Mutations in a nanobody modelled against an acyl carrier protein

The target is an acyl carrier protein from Betaproteobacteria.

Target sequence: MTYEQFIEQIRNFIATRAKVQPQVIQADTPLIDSGYVDSLLLTELILFVEDLLGCNIDIDDFRISKFETIESIYQNYGHR

Starting nanobody, numbered sequentially along the chain: DVQLVESGGGVVQPGGSLRLSCVASGYTVSENVHGWYRQAPGKEREKVAHILVDGETNYADSAKGRFTISRDESKNTVYLQMNSLRPEDTAAYYCRAWIVDIIRSYWGQGTLVTVSS

This is the structural model for those sequences.
């Protein structure tokens, strides 16, 4: 999938579950620090990314910084 | 302290059924997220199903209509009911938990399912 398709999928997933307008979620929005993504939504987001990319995310070697922004998720997992 | 112990695997004929169990300790099943995965010989591990905290479920295409993920809070156990089993379902099946408070996941040891005549 393209970079733009990835961004849009993650943006809509987060916006729907956080109950915010999609416009407040940009590729460089600090997801956790902004308060949009708590630990439960982060867990659901990890699962969503695994399904979207067909990968397994090793949460034991997980760094929250890899999920800091949608851009960082793509840079860490989007090339697989 | 977190442990997941799978059971219920075995040898079954095509068209048969099995129920896999994943008994959890060290955390509360209903407050966390769970999935079942499988790995056939020579293949990569793949997700079969997951169940979210609110009870919402998701299934791989290969499992839809045949497999059901569920949980029993009183037994702190997650299940995979597998019906209409086929030889291609032969795999080691693994339970996975995502512990949301600490953002970690844990795997069980696996239970072997063999579907053959």
């Amino acid at each position: 999938m393209t970079y733009e398709q990835f961004i849009e999928q993650i943006r809509n997933f987060i916006a729907t579950r956080a109950k915010v307008q999609p416009q407040v979620i940009q590729a460089d929005t600090p997801l956790i620090d902004s308060g949009y993504v708590d630990s439960l939504l982060l867990t659901e987001l990890i699962l969503f990314v695994e399904d979207l990319l067909g990968c397994n995310i090793d949460i034991d070697d997980f760094r929250i910084s890899k999920f800091e922004t949608i851009e960082s998720i793509y840079q860490n997992y989007g090339h697989r | 302290d977190v442990q997941l112990v799978e059971s219920g695997g075995g040898v079954v004929q095509p068209g048969g059924s099995l129920r896999l169990s994943c008994v959890a300790s060290g955390y509360t099943v209903s407050e966390n997220v769970h999935g079942w995965y499988r790995q056939a010989p020579g293949k990569e591990r793949e997700k079969v199903a997951h169940i979210l905290v609110d009870g919402e479920t998701n299934y791989a295409d290969s499992a839809k209509g045949r497999f059901t993920i569920s949980r029993d809070e009183s037994k702190n156990t997650v299940y995979l009911q597998m019906n209409s089993l086929r030889p291609e379902d032969t795999a080691a099946y693994y339970c996975r938990a995502w512990i949301v408070d600490i953002i970690r996941s844990y795997w069980g040891q696996g239970t072997l399912v063999t579907v053959s005549s």

All structures and outcomes here come from computation, and no affinity has been measured.

The first trial pairs Asp54→Gly with Gly55→Asp in the binder's CDR2, and predicted binding is on par with the starting design. Neither position touches the target steadily before or after, which presumably makes the shifted charge unimportant. The starting design remains the running best.

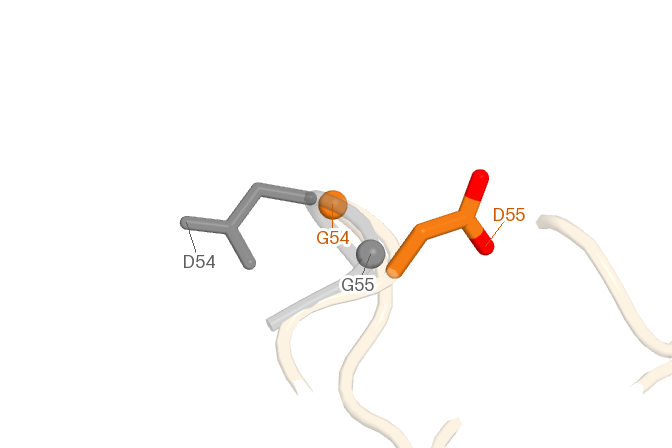
Asp54→Gly and Gly55→Asp, with old side chains gray and new ones orange; target residues, blue in these close-ups, are too distant to be drawn. Only one of the repeated predictions is pictured each time, with dashes for its possible hydrogen bonds; some don't hold up in repeat predictions, and the text doesn't count them.

With Val33→Leu in CDR1 and Trp98→Val in CDR3, predicted affinity is far higher. Leu33 keeps valine's contacts with the target's helical Thr43 and Leu47 and also reaches Glu44. Val98 stays on target Thr43 but trades Leu47 for Ile59, while the binder's framework gains hydrogen bonds to target Asn56 and the Leu47 backbone. Redistributing hydrophobic bulk may seat the helix better, though neither mutation can be credited alone. Both are carried forward.

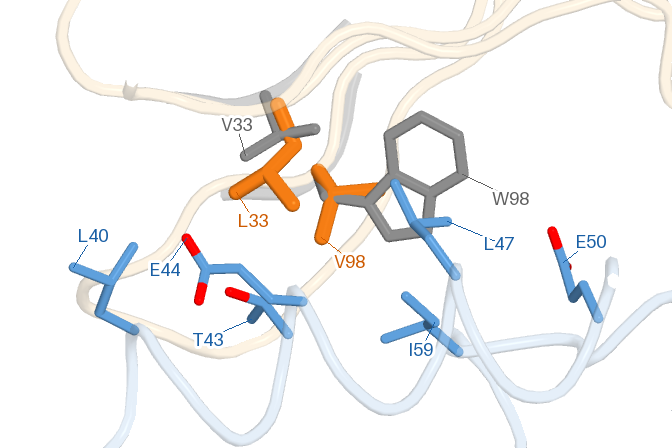
Val33→Leu and Trp98→Val beside target Leu40, Thr43, Glu44, Leu47 and Ile59.

Combining Asp54→Gly with Val98→Trp seems to hurt modelled binding. Glycine removes a salt bridge that binder Asp54 now makes with target Arg17. Tryptophan adds target Ile46 and Leu47 to the contacts of position 98, but binder Tyr37 and Lys47 no longer lie against target Glu50. The lost charge or the added bulk could be responsible, and neither mutation is kept.

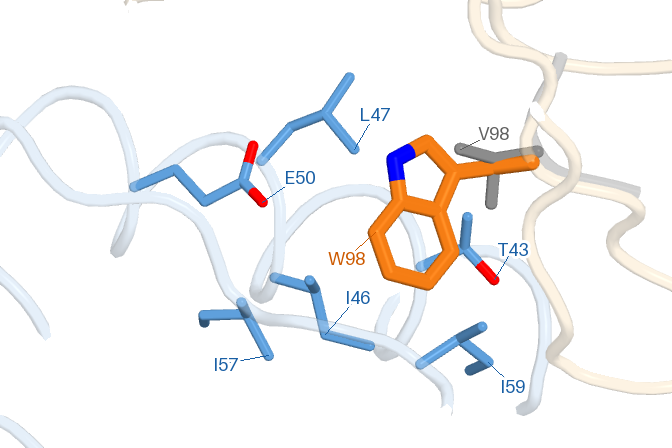
Val98→Trp among target Thr43, Ile46, Leu47, Glu50 and Ile59.

Arg96→Tyr in CDR3 brings a steep decline in predicted affinity from the running best. The arginine forms a salt bridge with target Glu50, hydrogen-bonds to the Ile57 backbone and rests on Ile59. With tyrosine, the complex cannot be modelled reliably. A rigid, neutral ring probably cannot replace a flexible, positive side chain beside this carboxylate.

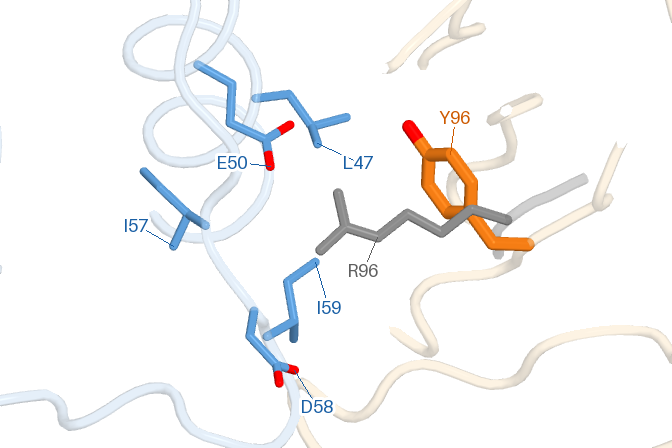
Arg96→Tyr near target Glu50, Ile57 and Ile59.

In terms of predicted binding, Leu33→Ile makes the binder far inferior to the running best. Isoleucine touches the same target residues, Thr43, Glu44 and Leu47, yet binder His50 loses its hydrogen bond to target Asp51, and the framework's packing on target Glu50 goes too. Branching nearer the backbone may change how the helix sits against the binder.

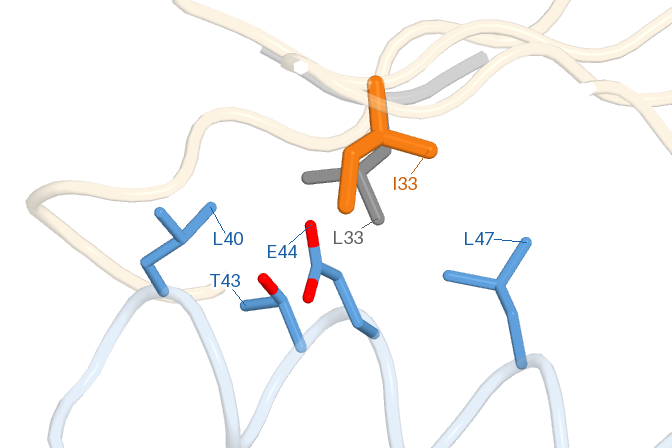
Leu33→Ile facing target Thr43, Glu44 and Leu47.

It would seem that Arg104→Asp in CDR3 leaves predicted affinity about where it was. Arginine only grazes target Ile59 and Asp60, and aspartate only grazes Ile59. The position is apparently peripheral enough to tolerate a charge reversal, even with a few contacts lost elsewhere. Arg104 stays.

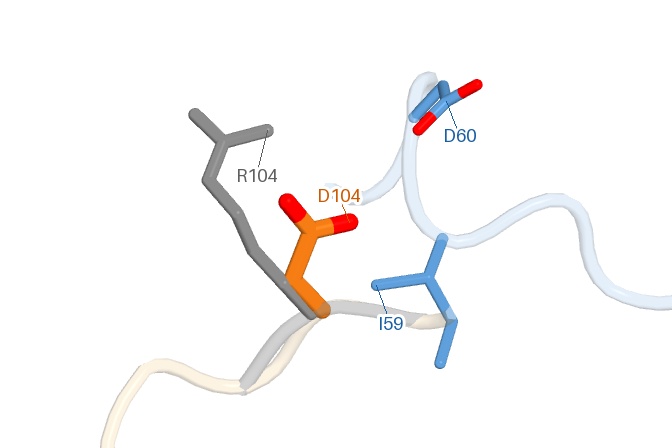
Arg104→Asp near target Ile59 and Asp60.

Together, Ile103→Arg and Arg104→Tyr seem to hurt modelled binding severely, and no dependable arrangement of the complex emerges. Binder Ile103 had been lodged against target Ser39, Leu42, Thr43 and Phe62, whereas Arg104 was marginal. Placing a charge in that largely nonpolar patch is the likelier cause, although the trial does not separate the two mutations.

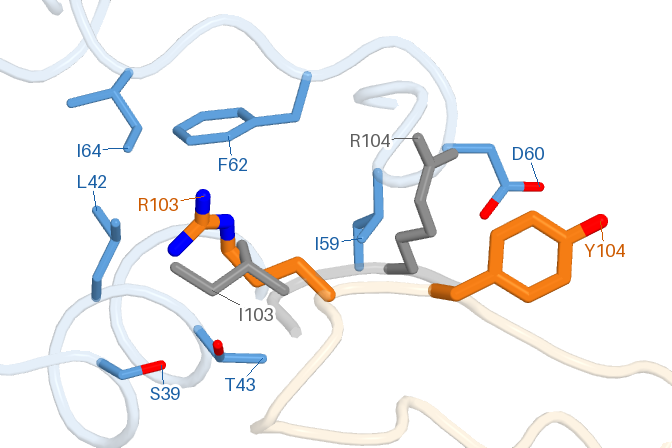
Ile103→Arg and Arg104→Tyr near target Ser39, Leu42, Thr43, Ile59 and Phe62.

For Glu56→Asp in CDR2, predicted affinity shows no real departure from the running best. The shorter side chain still forms the salt bridge with target Arg17, so either acid appears to serve. Glu56 is retained.

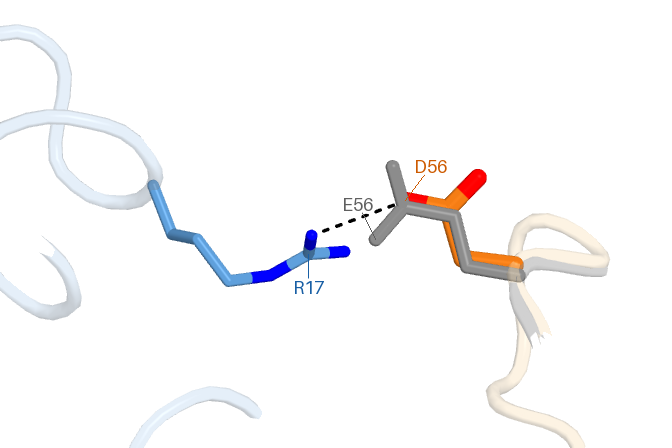
Glu56→Asp opposite target Arg17.

Ile103→Val is predicted to make the binder superior to the running best. Valine keeps target Ser39, Leu42 and Thr43 but gives up Phe62. Binder Val100 regains a backbone hydrogen bond to target Ser39, while binder Asp54 loses its salt bridge with target Arg17. The smaller side chain may let CDR3 settle more comfortably against the helix. Val103 is carried forward.

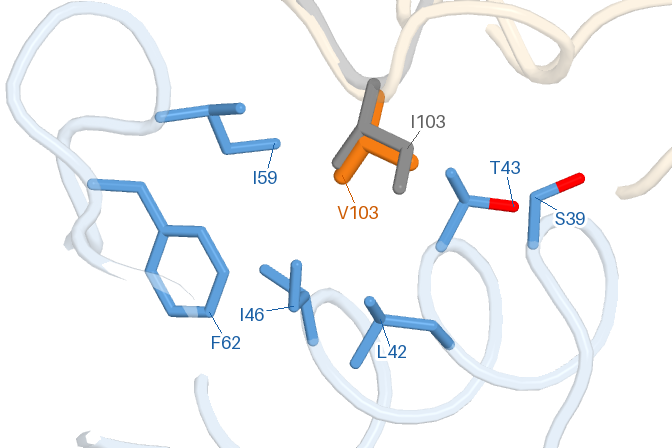
Ile103→Val among target Ser39, Leu42, Thr43 and Phe62.

Asp101→Glu in CDR3 appears to leave computed affinity essentially unchanged. Both acids merely brush target Ser39, so the extra length finds nothing new to engage. The running best stands.

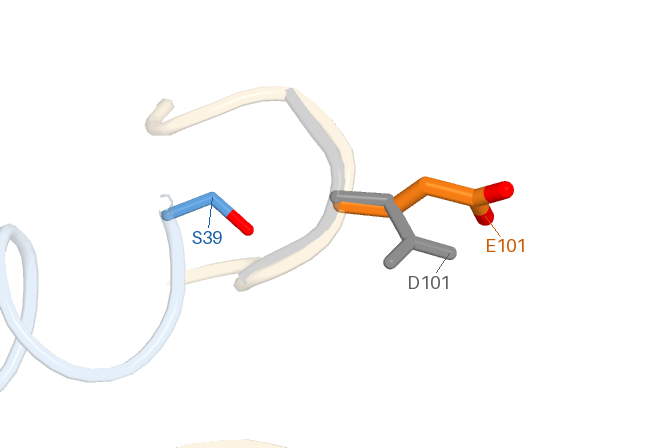
Asp101→Glu near target Ser39.

The combination of Val98→Leu and Val100→Leu seems to do great harm to predicted binding. Binder Val98 had rested on target Thr43 and Ile59, and Val100 on Ser39 and Leu40, with its backbone bonded to Ser39. With both leucines, the binder cannot be placed with confidence. One or both may crowd the helix or disturb the shape of CDR3.

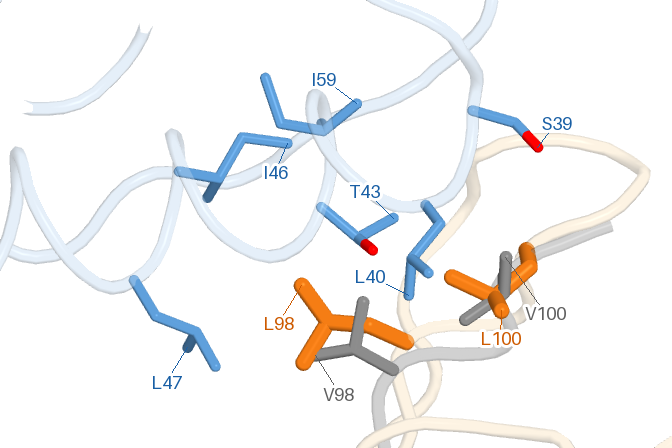
Val98→Leu and Val100→Leu beside target Ser39, Leu40, Thr43 and Ile59.

Ser105→Ala in CDR3 yields a decline in predicted affinity from the running best. Alanine lies against target Ile59 just as serine does, but binder Val103 loses its packing on target Ser39. Removing the hydroxyl may shift the loop, though the contacts offer little further explanation. Serine stays.

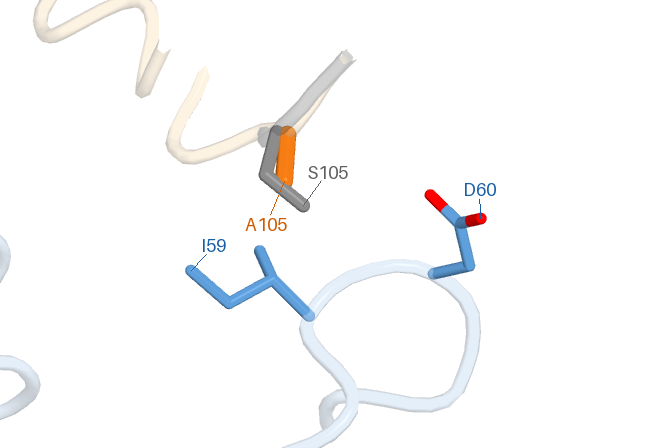
Ser105→Ala near target Ile59 and Asp60.

As modelled, Ser105→Trp makes the binder far superior to the running best. Where serine reached only target Ile59, tryptophan spans Ile46, Ile57, Ile59 and Phe62 and hydrogen-bonds to the Ile57 backbone. Binder Arg104 gains packing on target Ile59, and binder Trp107 on target Asn56. Covering this hydrophobic patch between helix and loop plausibly outweighs the framework's lost hydrogen bonds to target Glu50 and Leu47. Trp105 is carried forward.

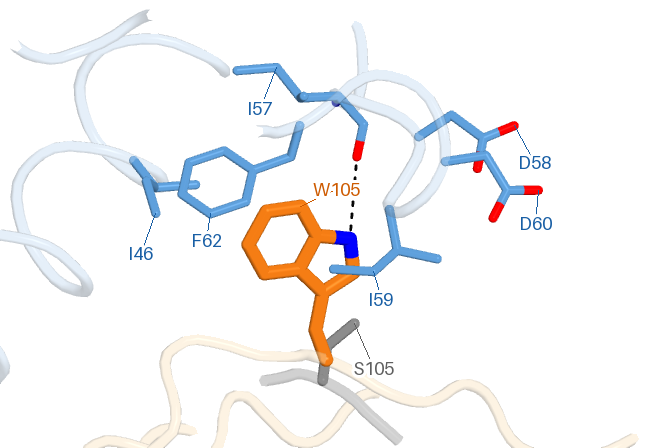
Ser105→Trp against target Ile46, Ile57, Ile59 and Phe62.

It would seem that Arg104→Trp leaves predicted affinity much as it was. Either side chain rests on target Ile59, so the ring finds no new partner. Binder Trp105 loses its hydrogen bond to the target's Ile57 backbone without evident cost. Arginine is kept.

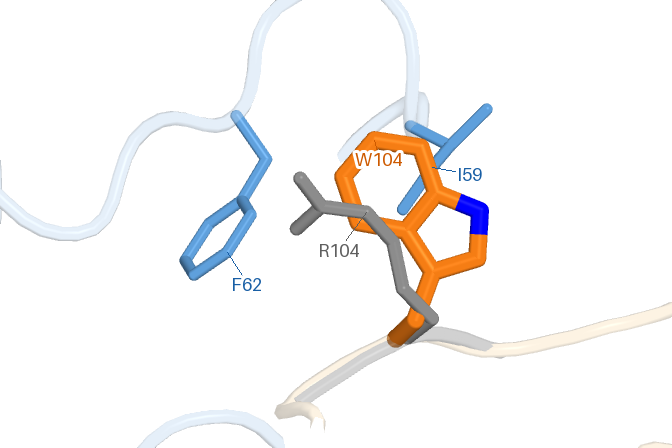
Arg104→Trp near target Ile59 and Phe62.

The Leu33→His mutation seems to do little to modelled binding. Histidine still packs against target Thr43 and Leu47 and adds a hydrogen bond to Thr43. That gain may offset the loss of its contact with target Glu44 and of binder His50's contact with target Leu47. Leu33 remains.

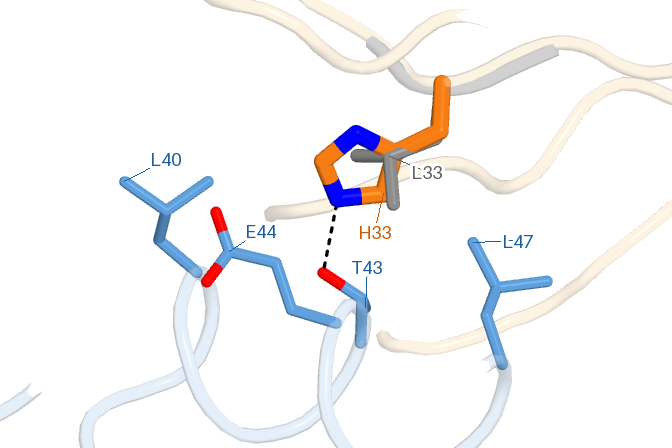
Leu33→His facing target Thr43, Glu44 and Leu47.

With His50→Val in CDR2, predicted affinity barely departs from the running best. Histidine leans on target Leu47, while valine hardly reaches it. The contact looks dispensable, perhaps because binder Leu33 covers the same residue. The mutation is not adopted.

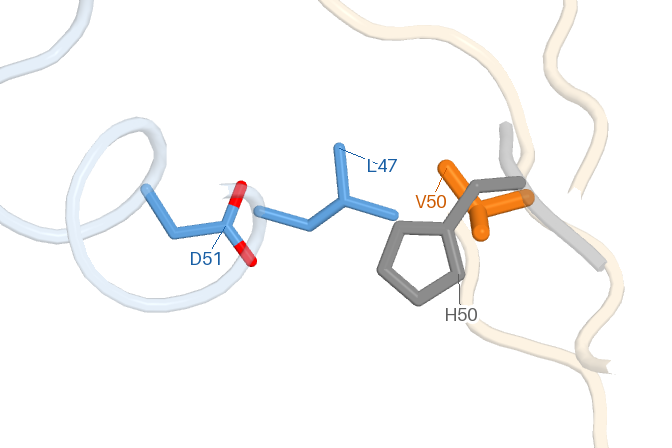
His50→Val near target Leu47 and Asp51.

In terms of predicted binding, Trp105→Phe makes the binder far inferior to the running best. Phenylalanine keeps target Ile46, Ile59 and Phe62 and touches Asp58, but loses both the packing and the hydrogen bond at Ile57. Binder Val103 also leaves target Ser39, and binder Trp107 leaves target Asn56, although some framework hydrogen bonds return. Since the Ile57 bond was lost harmlessly with Arg104→Trp, the indole's size and shape probably matter more than that bond alone.

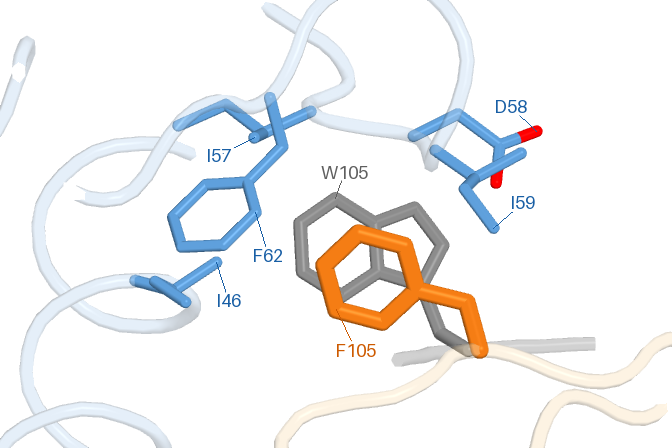
Trp105→Phe among target Ile46, Ile57, Asp58, Ile59 and Phe62.

Leu33→Arg appears to leave computed affinity far lower. Arginine retains only target Leu47 and forms no salt bridge with nearby Glu44. Binder Val53 loses target Leu40, and binder Arg45 its hydrogen bond to target Asn56. A long, charged side chain seems poorly suited to a site that accepts leucine or histidine.

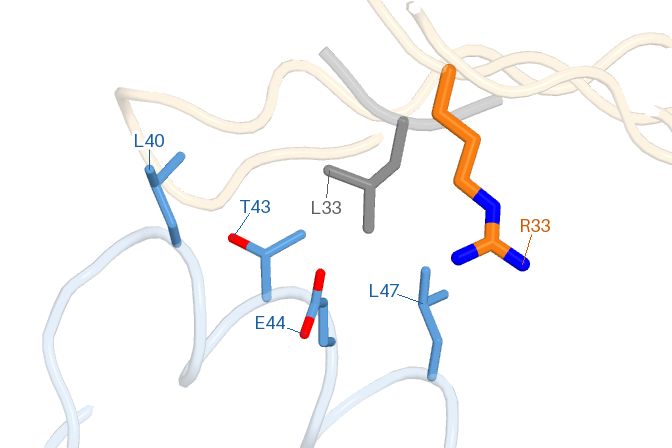
Leu33→Arg near target Leu40, Thr43, Glu44 and Leu47.

Pairing Leu52→Met in CDR2 with Val103→Met seems to hurt predicted binding badly. Met52 keeps target Glu44 and adds Leu47, while Met103 touches target Ser39, Leu42, Thr43 and Phe62, as valine does in the running best. The contacts do not explain the drop, and it cannot be assigned to either methionine.

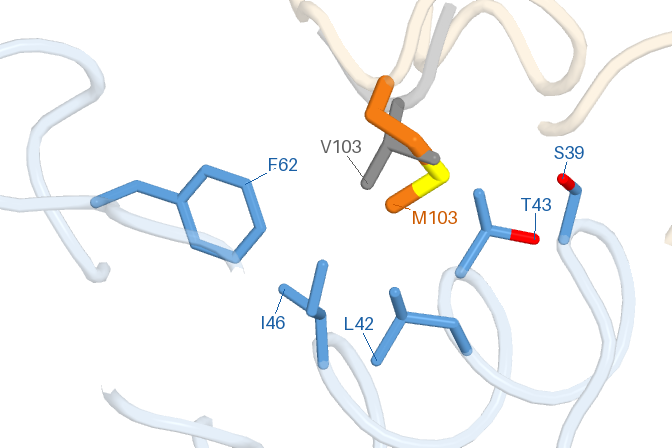
Val103→Met among target Ser39, Leu42, Thr43 and Phe62.

The best design overall carries Val33→Leu, Trp98→Val, Ile103→Val and Ser105→Trp. Its interface is modelled with confidence, and it is predicted to bind far better than the starting nanobody.

Final sequence: DVQLVESGGGVVQPGGSLRLSCVASGYTVSENLHGWYRQAPGKEREKVAHILVDGETNYADSAKGRFTISRDESKNTVYLQMNSLRPEDTAAYYCRAVIVDIVRWYWGQGTLVTVSS

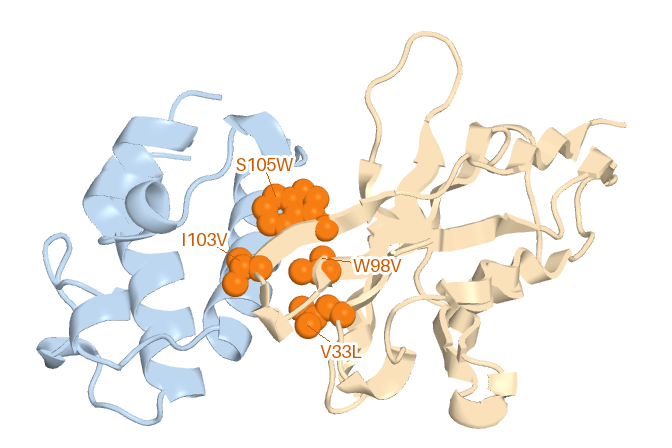
The whole final complex, with the target pale blue, the binder pale orange and the side chains that differ from the start as orange spheres.

Against this target, the predictions favor closely fitted nonpolar side chains along the helix from Ser39 to Leu47 and on the neighboring loop. Binder position 105 does best with tryptophan, covering target Ile46, Ile57, Ile59 and Phe62. Position 103 favors a compact valine against target Ser39, Leu42 and Thr43, and position 33 takes leucine or histidine over target Thr43 and Leu47. Valines at binder positions 98 and 100 also suit the helix, though they were varied only in combinations. Among the charges, the predictions favor keeping binder Arg96 opposite target Glu50. Either acid at binder position 56 pairs with target Arg17, and binder Lys47 pairs with target Asp51, although it was never varied. Binder positions 50, 101 and 104 tolerate the single substitutions tried.

The predictions disfavor isoleucine or arginine at binder position 33, tyrosine at 96, and alanine or phenylalanine at 105. Larger residues at 98, 100 and 103 also warrant caution, since each paired mutation that introduced them fared worse. Touching more of the target does not by itself raise predicted affinity; what seems to count is a shape that fits without displacing the rest of the interface.